Engineer: The target is a NimC/NimA family protein from Bacillota. Its site spans strands, loops and helices, mixing charged and nonpolar side chains.

Target sequence: MNKIVEALKKAGTFFIATEDGDQPRVRPFGAVLEYDGKPYLCTGNAKPCFAQMKANPKVEISATYPDHSWLRLTAKVEPIDSDDIRAAMLEEYPELKGMYHVGDGIFEVLEIKEASGGIYSFGAEPVIL

Starting minibinder, 93 residues: SDRILASLEELLEDTAAKLGRPPTPEEAADAFARAVIKLDFDDFPLGAYEETLALALEAARRSSSIREFVREGMRRFGELYGPELERALARNR

This is the structural model for those sequences.
Amino acid sequence: MNKIVEALKKAGTFFIATEDGDQPRVRPFGAVLEYDGKPYLCTGNAKPCFAQMKANPKVEISATYPDHSWLRLTAKVEPIDSDDIRAAMLEEYPELKGMYHVGDGIFEVLEIKEASGGIYSFGAEPVIL
Amino acid sequence: SDRILASLEELLEDTAAKLGRPPTPEEAADAFARAVIKLDFDDFPLGAYEETLALALEAARRSSSIREFVREGMRRFGELYGPELERALARNR
């Protein structure tokens, strides 16, 4: 499994920071998919976060784990126009079918690219991803 | 909406199948809360997960079936975040 996907699935809920002009914004995400060895996020294209990611693809991702370690990743996100990936995301997270379907003109998948960071803890070696 | 209810029922049925047993109230509530906030989270406050988890846990403890739990959980969620949910649904069609 892709290391980024594994770390994000282990977290379950992870937070993505975006830039809204000069204002940092942050919100939780909960879905991540490995497709052809690459990590993907999803969102709706009417959401403020999608507009922010389109304007500036640089993001930071944070999460905590039950053992009090934490994930920090710097990355870029790129929307990918692929109905195969949309379909795979909806099969991975069937709850999303309540809001989205392939071909609705709303549901977007985004590749996580150029990820850098790791899992950190107090008093132990970080796990670099 | 009926689509959201159906998708949450499917999620909980899948959760039970993967566990090989009925989920505990805690497991059901966690699955529900994570699913609901994925639907349109940018419009919900950051504390919404914790609040949704709490209401779902109470709904799970009072429910005798997945269908009853999902309906009661969504009713309680709508009491707290109905306007946010209605905006998200309107935005998506």

Analyst: All structures and outcomes discussed here are computed predictions, unverified by measurement.

Engineer: Will the target be bound less tightly after D40Q?

Analyst: No, far more tightly, the predictions say. In the binder's second helix, Asp40 forms a salt bridge with target Lys47. Neutral Gln40 instead rests against target Phe29 and hydrogen-bonds to Thr43, while its backbone bonds to Lys47. These contacts plausibly outweigh the charge pair. This variant becomes the current lead.

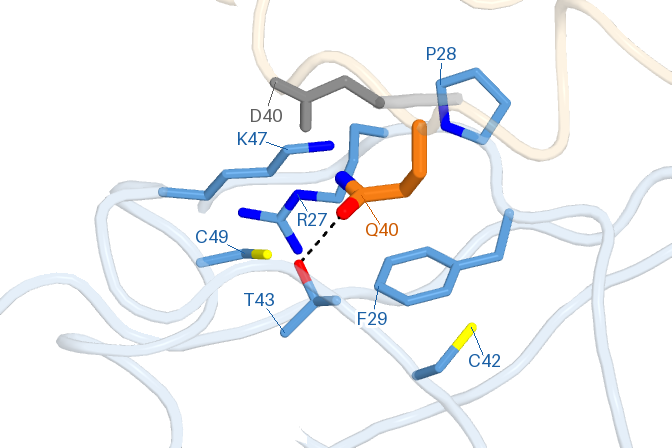
D40Q near target Phe29, Thr43 and Lys47, with the old binder overlaid on the new pose, the old side chain gray, the new orange and target residues blue. Throughout, dashed lines are the polar contacts of just the one model drawn; the text follows the consensus of the predictions, so the two can differ.

Engineer: Evaluate the effect of F41G+F44L on affinity.

Analyst: Predicted affinity increases greatly. Binder Phe41, in helix 2, only grazes the target, as does the glycine replacing it. In the following loop, Phe44 rests on target Pro28, which Leu44 merely brushes. Shedding the rings may let the backbone settle, since binder Asp42 gains a backbone hydrogen bond to that proline, although Gln40 loses target Phe29 and Thr43. Both mutations carry forward, with shared credit.

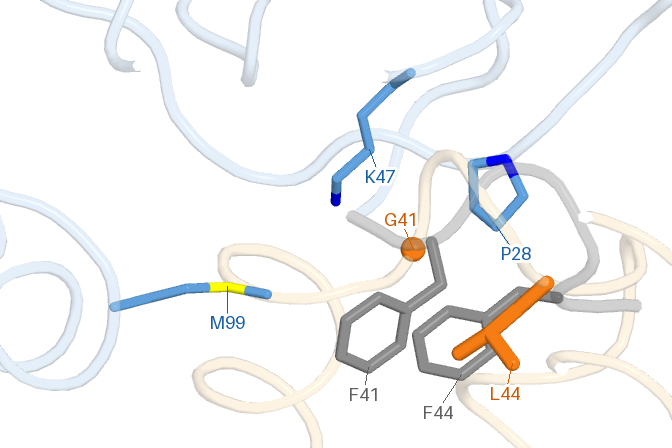
F41G+F44L near target Pro28, Lys47 and Met99.

Engineer: Does D14R+Q40F make a better or a worse binder?

Analyst: A better one, as modelled. In binder helix 1, Asp14 has no lasting contact, whereas the longer Arg14 reaches target Pro94 and hydrogen-bonds to the Glu91 backbone. Binder Phe40 lies against target Met99 as Gln40 does, and a ring may suit that nonpolar partner better. Either mutation could be responsible, and both join the current lead.

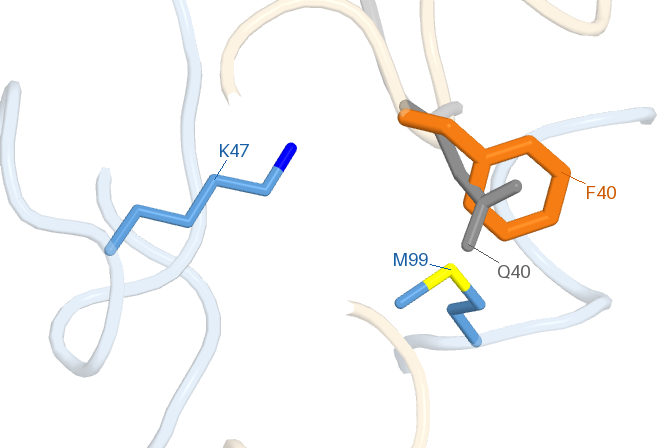
Q40F near target Lys47 and Met99.

Engineer: Does E10K+R34K bind more tightly or more loosely than the current lead?

Analyst: Neither; it is predicted to bind about as well. In binder helix 1, Glu10 touches target Pro94 and pairs with Lys97, while Lys10 puts like charges together. In helix 2, Lys34 loses arginine's hydrogen bond to target Thr13. These contacts seem dispensable, but neither mutation is kept.

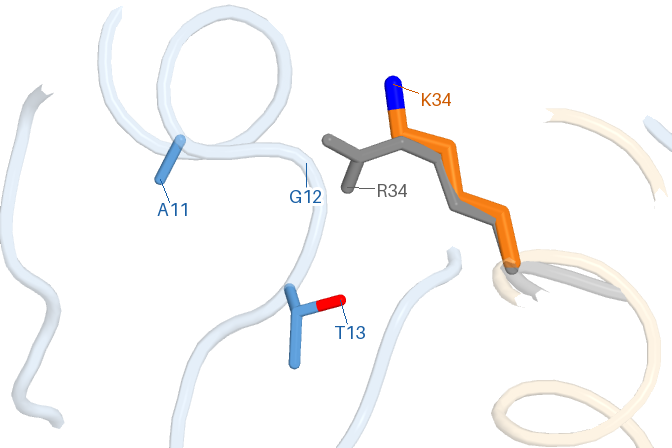
R34K near target Gly12 and Thr13.

Engineer: Will S7D loosen the hold on the target?

Analyst: Yes, the computed hold is far weaker, so serine stays. Ser7, in binder helix 1, hydrogen-bonds to the backbone of target Glu95 and Gly98. Aspartate keeps only the latter bond and brings negative charge beside Glu95, a likely source of repulsion.

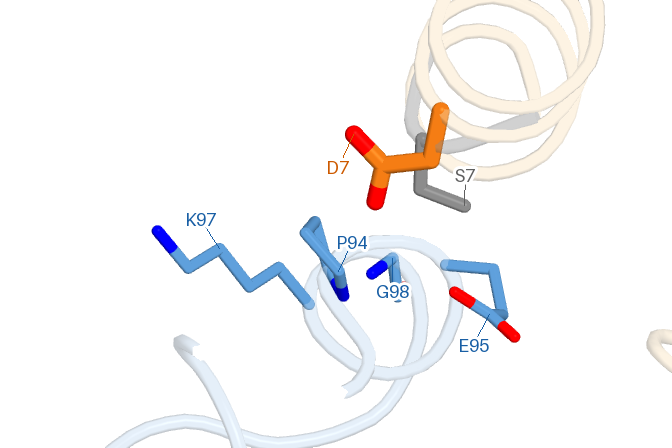
S7D near target Glu95, Lys97 and Gly98.

Engineer: What does R3E do to affinity?

Analyst: Nothing discernible in the predictions. Arg3, early in binder helix 1, hydrogen-bonds to the target's Lys97 backbone and touches Gly98. Glutamate retains just the Gly98 contact, suggesting the bond adds little. The current lead stands.

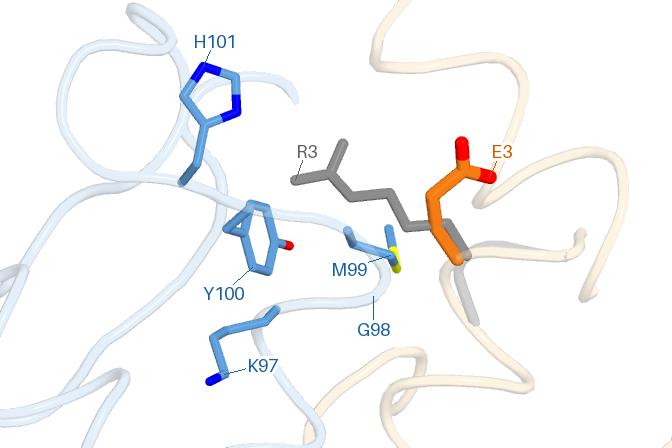
R3E near target Lys97 and Gly98.

Engineer: Is the binder better or worse with K38N?

Analyst: Better, by prediction. Lys38, in binder helix 2, lies against target Gly30, Ala31 and Tyr93 and forms a salt bridge with Glu95. Asn38 hydrogen-bonds to Glu95 and to the backbone of Gly30 and Ala31. A short amide, able to donate and accept hydrogen bonds, seems well matched to this exposed backbone. K38N is carried forward.

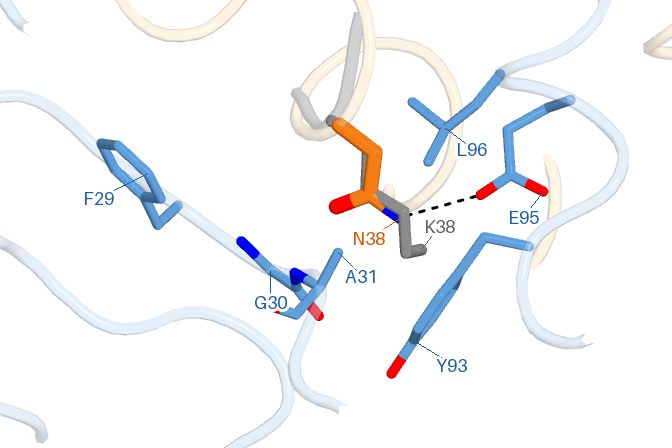
K38N near target Gly30, Ala31 and Glu95.

Engineer: Is binding tighter or looser with I4S+L39V?

Analyst: Far looser than the current lead, as modelled, so both are dropped. Ile4, in binder helix 1, covers target Gly98 and Met99, while serine hardly reaches Gly98. In helix 2, Val39 preserves leucine's contacts with target Lys47, Leu96 and Met99 and adds Glu95. Lost nonpolar coverage or valine's poorer fit in helices could be the cause.

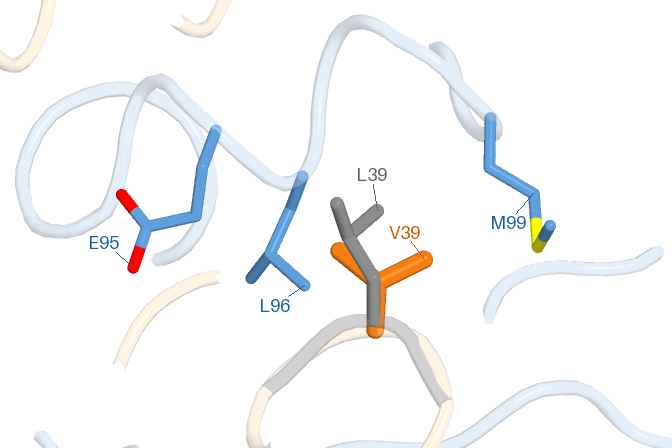
L39V near target Glu95, Leu96 and Met99.

Engineer: Will the target be held less tightly after L11I+A35S?

Analyst: Yes, much less tightly in the predictions, and neither is kept. Leu11, in binder helix 1, touches target Pro94 and Glu95, but isoleucine meets only Pro94. In helix 2, Ser35 sits against that same glutamate, as alanine does. Altered branching and an added hydroxyl may disturb how the two helices seat there.

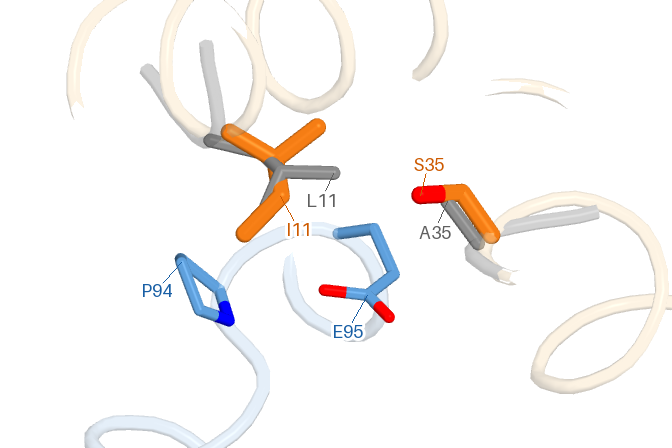
L11I+A35S near target Pro94 and Glu95.

Engineer: Evaluate how L8H affects affinity.

Analyst: Computed affinity decreases, so leucine stays. Leu8, in binder helix 1, only skims target Glu95, and histidine makes no stable contact. Direct contacts explain little here; leucine may support the binder's own fold.

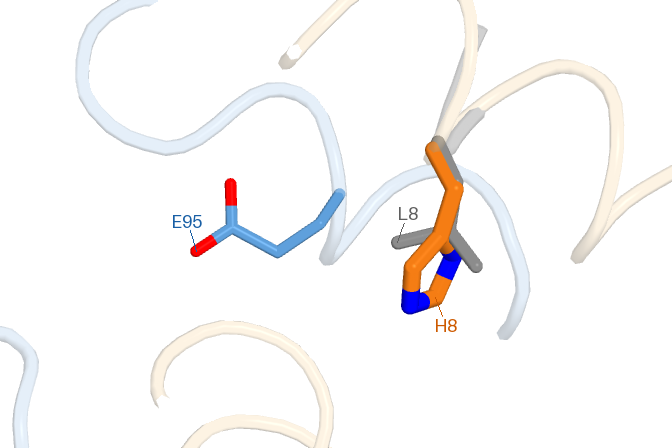
L8H near target Glu95.

Engineer: Does R14K+A35Q turn this into a better or a worse binder?

Analyst: A far worse one is predicted. In the current lead, Arg14 touches target Pro94 and holds Glu91 by a salt bridge and a backbone hydrogen bond. Lysine loses these yet remains near the target's positive Lys97. Binder Gln35 adds a bond to the target's Glu95 backbone, but may crowd a spot where alanine fits. Their effects cannot be separated, and both are dropped.

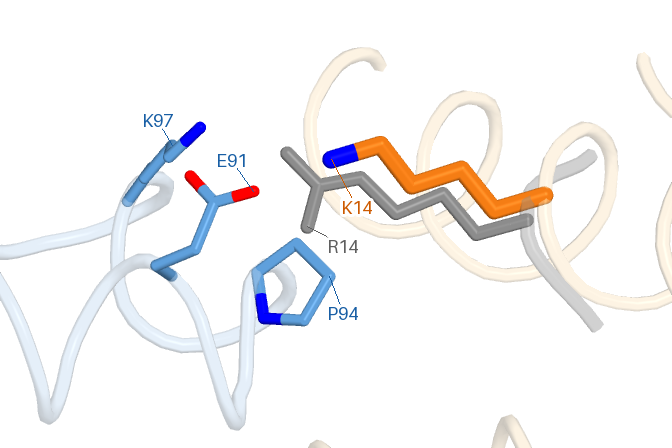
R14K near target Glu91, Pro94 and Lys97.

Engineer: Does the N38L+P45A variant bind more tightly or more loosely?

Analyst: Far more loosely, as computed, so the current lead stands. Binder Leu38 touches target Gly30, Ala31, Tyr93, Glu95 and Leu96, but cannot make asparagine's side-chain hydrogen bonds. Binder loop position 45 just brushes target Pro28 either way. Unsatisfied polar groups are a plausible cost, though a floppier loop could contribute.

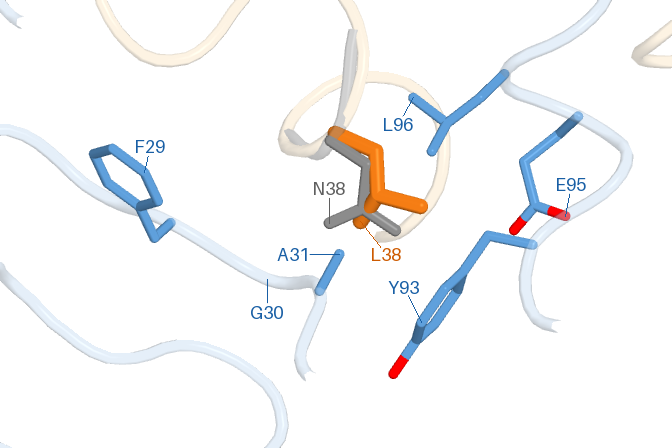
N38L near target Gly30, Ala31, Tyr93 and Glu95.

Engineer: Will binding be weaker after R91L+N92L?

Analyst: Yes, it is expected to weaken. In binder helix 4, Arg91 stretches along target Ala46, Lys47 and Pro48, whereas leucine reaches only Ala46. Binder Leu92 keeps asparagine's contact with target Ile106 and adds Met99. That gain may not cover the loss next door, and neither mutation is retained.

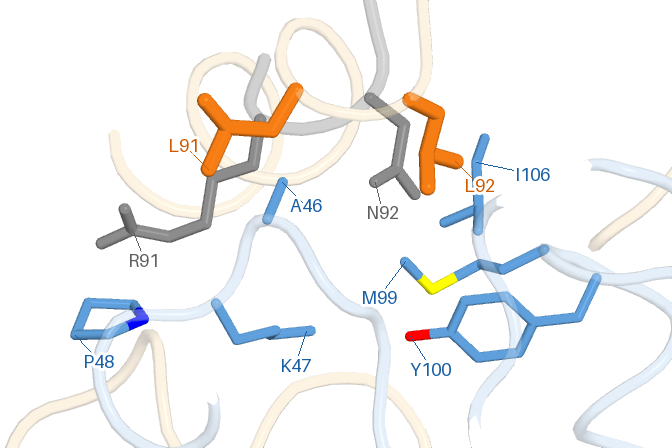
R91L+N92L near target Ala46, Lys47, Pro48, Met99 and Ile106.

Engineer: What is the effect of I37L on affinity?

Analyst: Modelled affinity falls. Ile37, in binder helix 2, nestles against target Pro28 and Phe29, and leucine loses Phe29. Since the two side chains are equal in size, shape probably matters at this strand. Isoleucine stays.

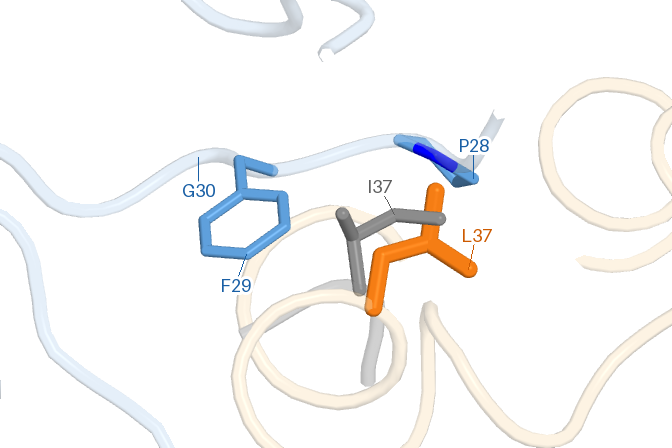
I37L near target Pro28 and Phe29.

Engineer: Does S7M+R34T give a better or a worse binder?

Analyst: A much worse one, by prediction, so neither carries forward. Binder Met7 lies across target Glu95, Lys97 and Gly98 without serine's hydrogen bonds to the backbone. Binder position 34 has only glancing contact before and after. The result fits a need for serine's hydroxyl, as with S7D, but threonine might also unsettle helix 2.

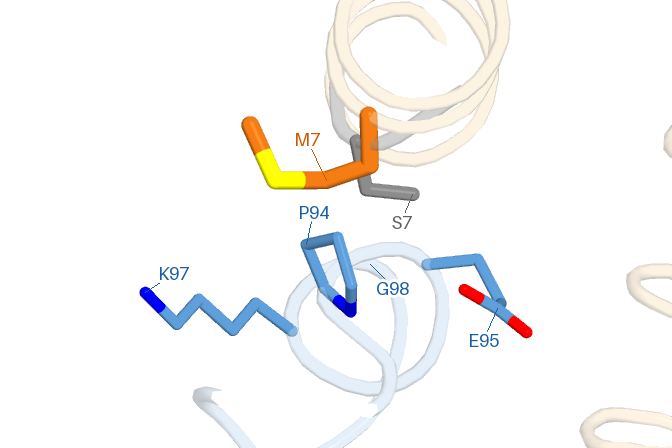
S7M near target Glu95, Lys97 and Gly98.

Engineer: Compared with the current lead, does L11I+A88P bind more tightly or more loosely?

Analyst: More loosely, the predictions indicate, and both are set aside. Here binder Ile11 keeps both target Pro94 and Glu95. In binder helix 4, Ala88 grazes target Met99, and proline loses even that. These small changes hardly explain the outcome; proline may distort the helix, or isoleucine may fit less snugly.

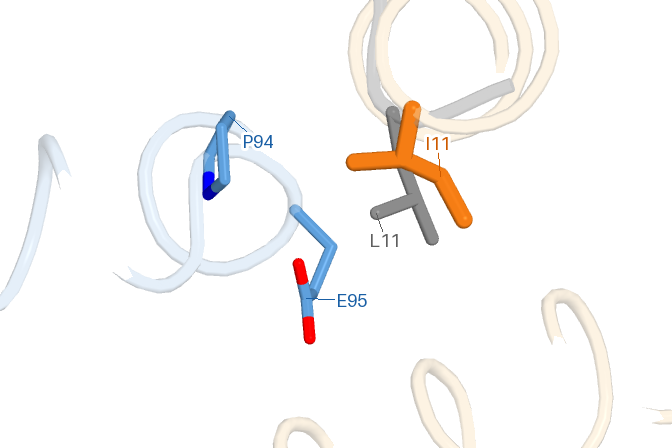
L11I near target Pro94 and Glu95.

Engineer: Will the target be bound less tightly with R34P?

Analyst: Yes, far less tightly as modelled, so arginine stays. Binder Arg34 only skims target Lys9 and Gly12, and proline has no lasting contact. Since the variant containing Lys34 is tolerated, the likely problem is proline breaking backbone hydrogen bonding in helix 2, just ahead of several interface residues.

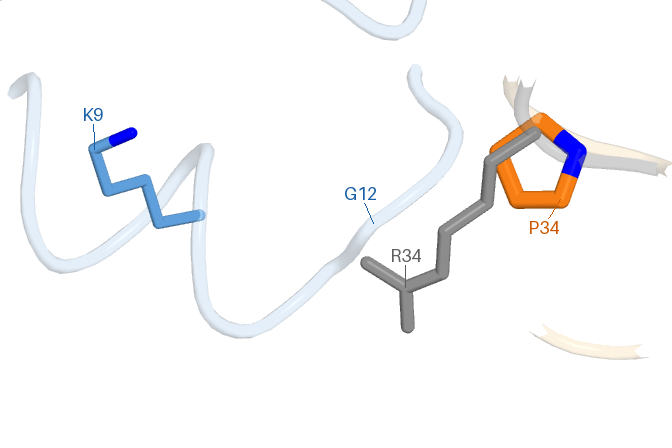
R34P near target Lys9 and Gly12.

Engineer: Evaluate the effect of A35S alone on affinity.

Analyst: Predicted affinity decreases, and alanine is retained. Either binder residue touches target Glu95, but with serine, binder Ile4 loses target Met99, and binder Leu46 loses target Phe15 and Arg27. The hydroxyl may shift the fit. The drop is smaller than with L11I+A35S, suggesting that L11I adds its own cost there.

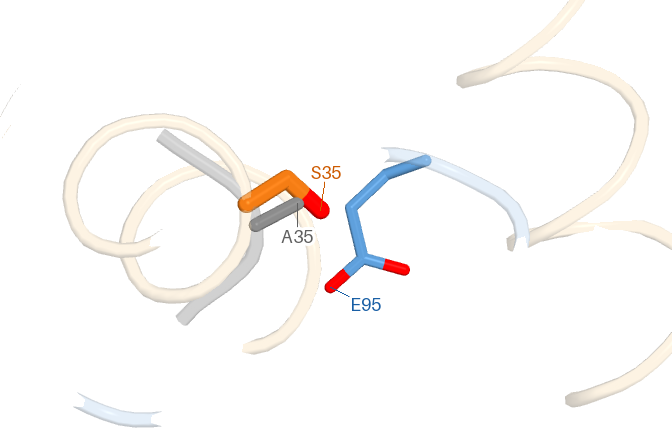
A35S near target Glu95.

Engineer: Which variant ranks highest overall?

Analyst: The one carrying D14R+K38N+D40F+F41G+F44L relative to the start, which it is predicted to outperform by a wide margin.

Its sequence: SDRILASLEELLERTAAKLGRPPTPEEAADAFARAVINLFGDDLPLGAYEETLALALEAARRSSSIREFVREGMRRFGELYGPELERALARNR

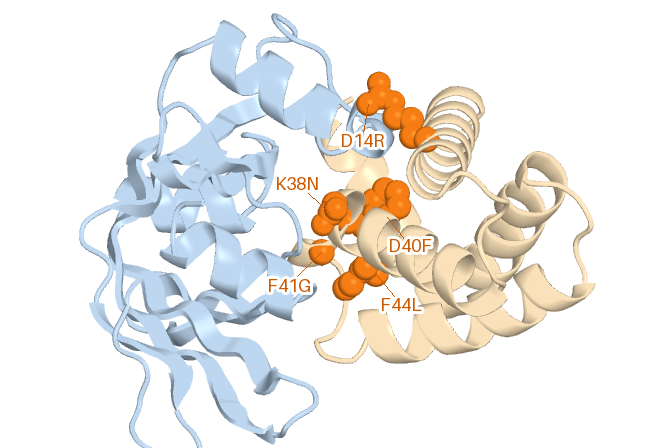
The final complex, with the target pale blue, the binder pale orange and side chains differing from the start as orange spheres.

Engineer: What does this target want from a binder?

Analyst: The predictions favor an interface carried mainly by binder helices 1 and 2. Facing the target's Glu91 to Met99 stretch, helix 1 does best with nonpolar Ile4 and Leu11, a small hydrogen-bonding Ser7 and a long, positive Arg14. Helix 2 favors compact Ala35 against target Glu95, branched Ile37 against target Pro28 and Phe29, an amide at 38 for the target's Gly30 and Ala31 backbone, and nonpolar Leu39 and Phe40 around target Met99.

They also favor less bulk at binder positions 41 and 44 and keeping Arg91 and Asn92, though these, like several other preferences, rest on paired mutations. Binder Asp42 pairs with target Arg27 but is never varied, while charge at binder positions 3 and 10 seems flexible.

The predictions argue against proline within the binder's helices, acidic or bulky residues at 7, histidine at 8, enlarging 35, and trading hydrogen bonds to the target's backbone for nonpolar bulk.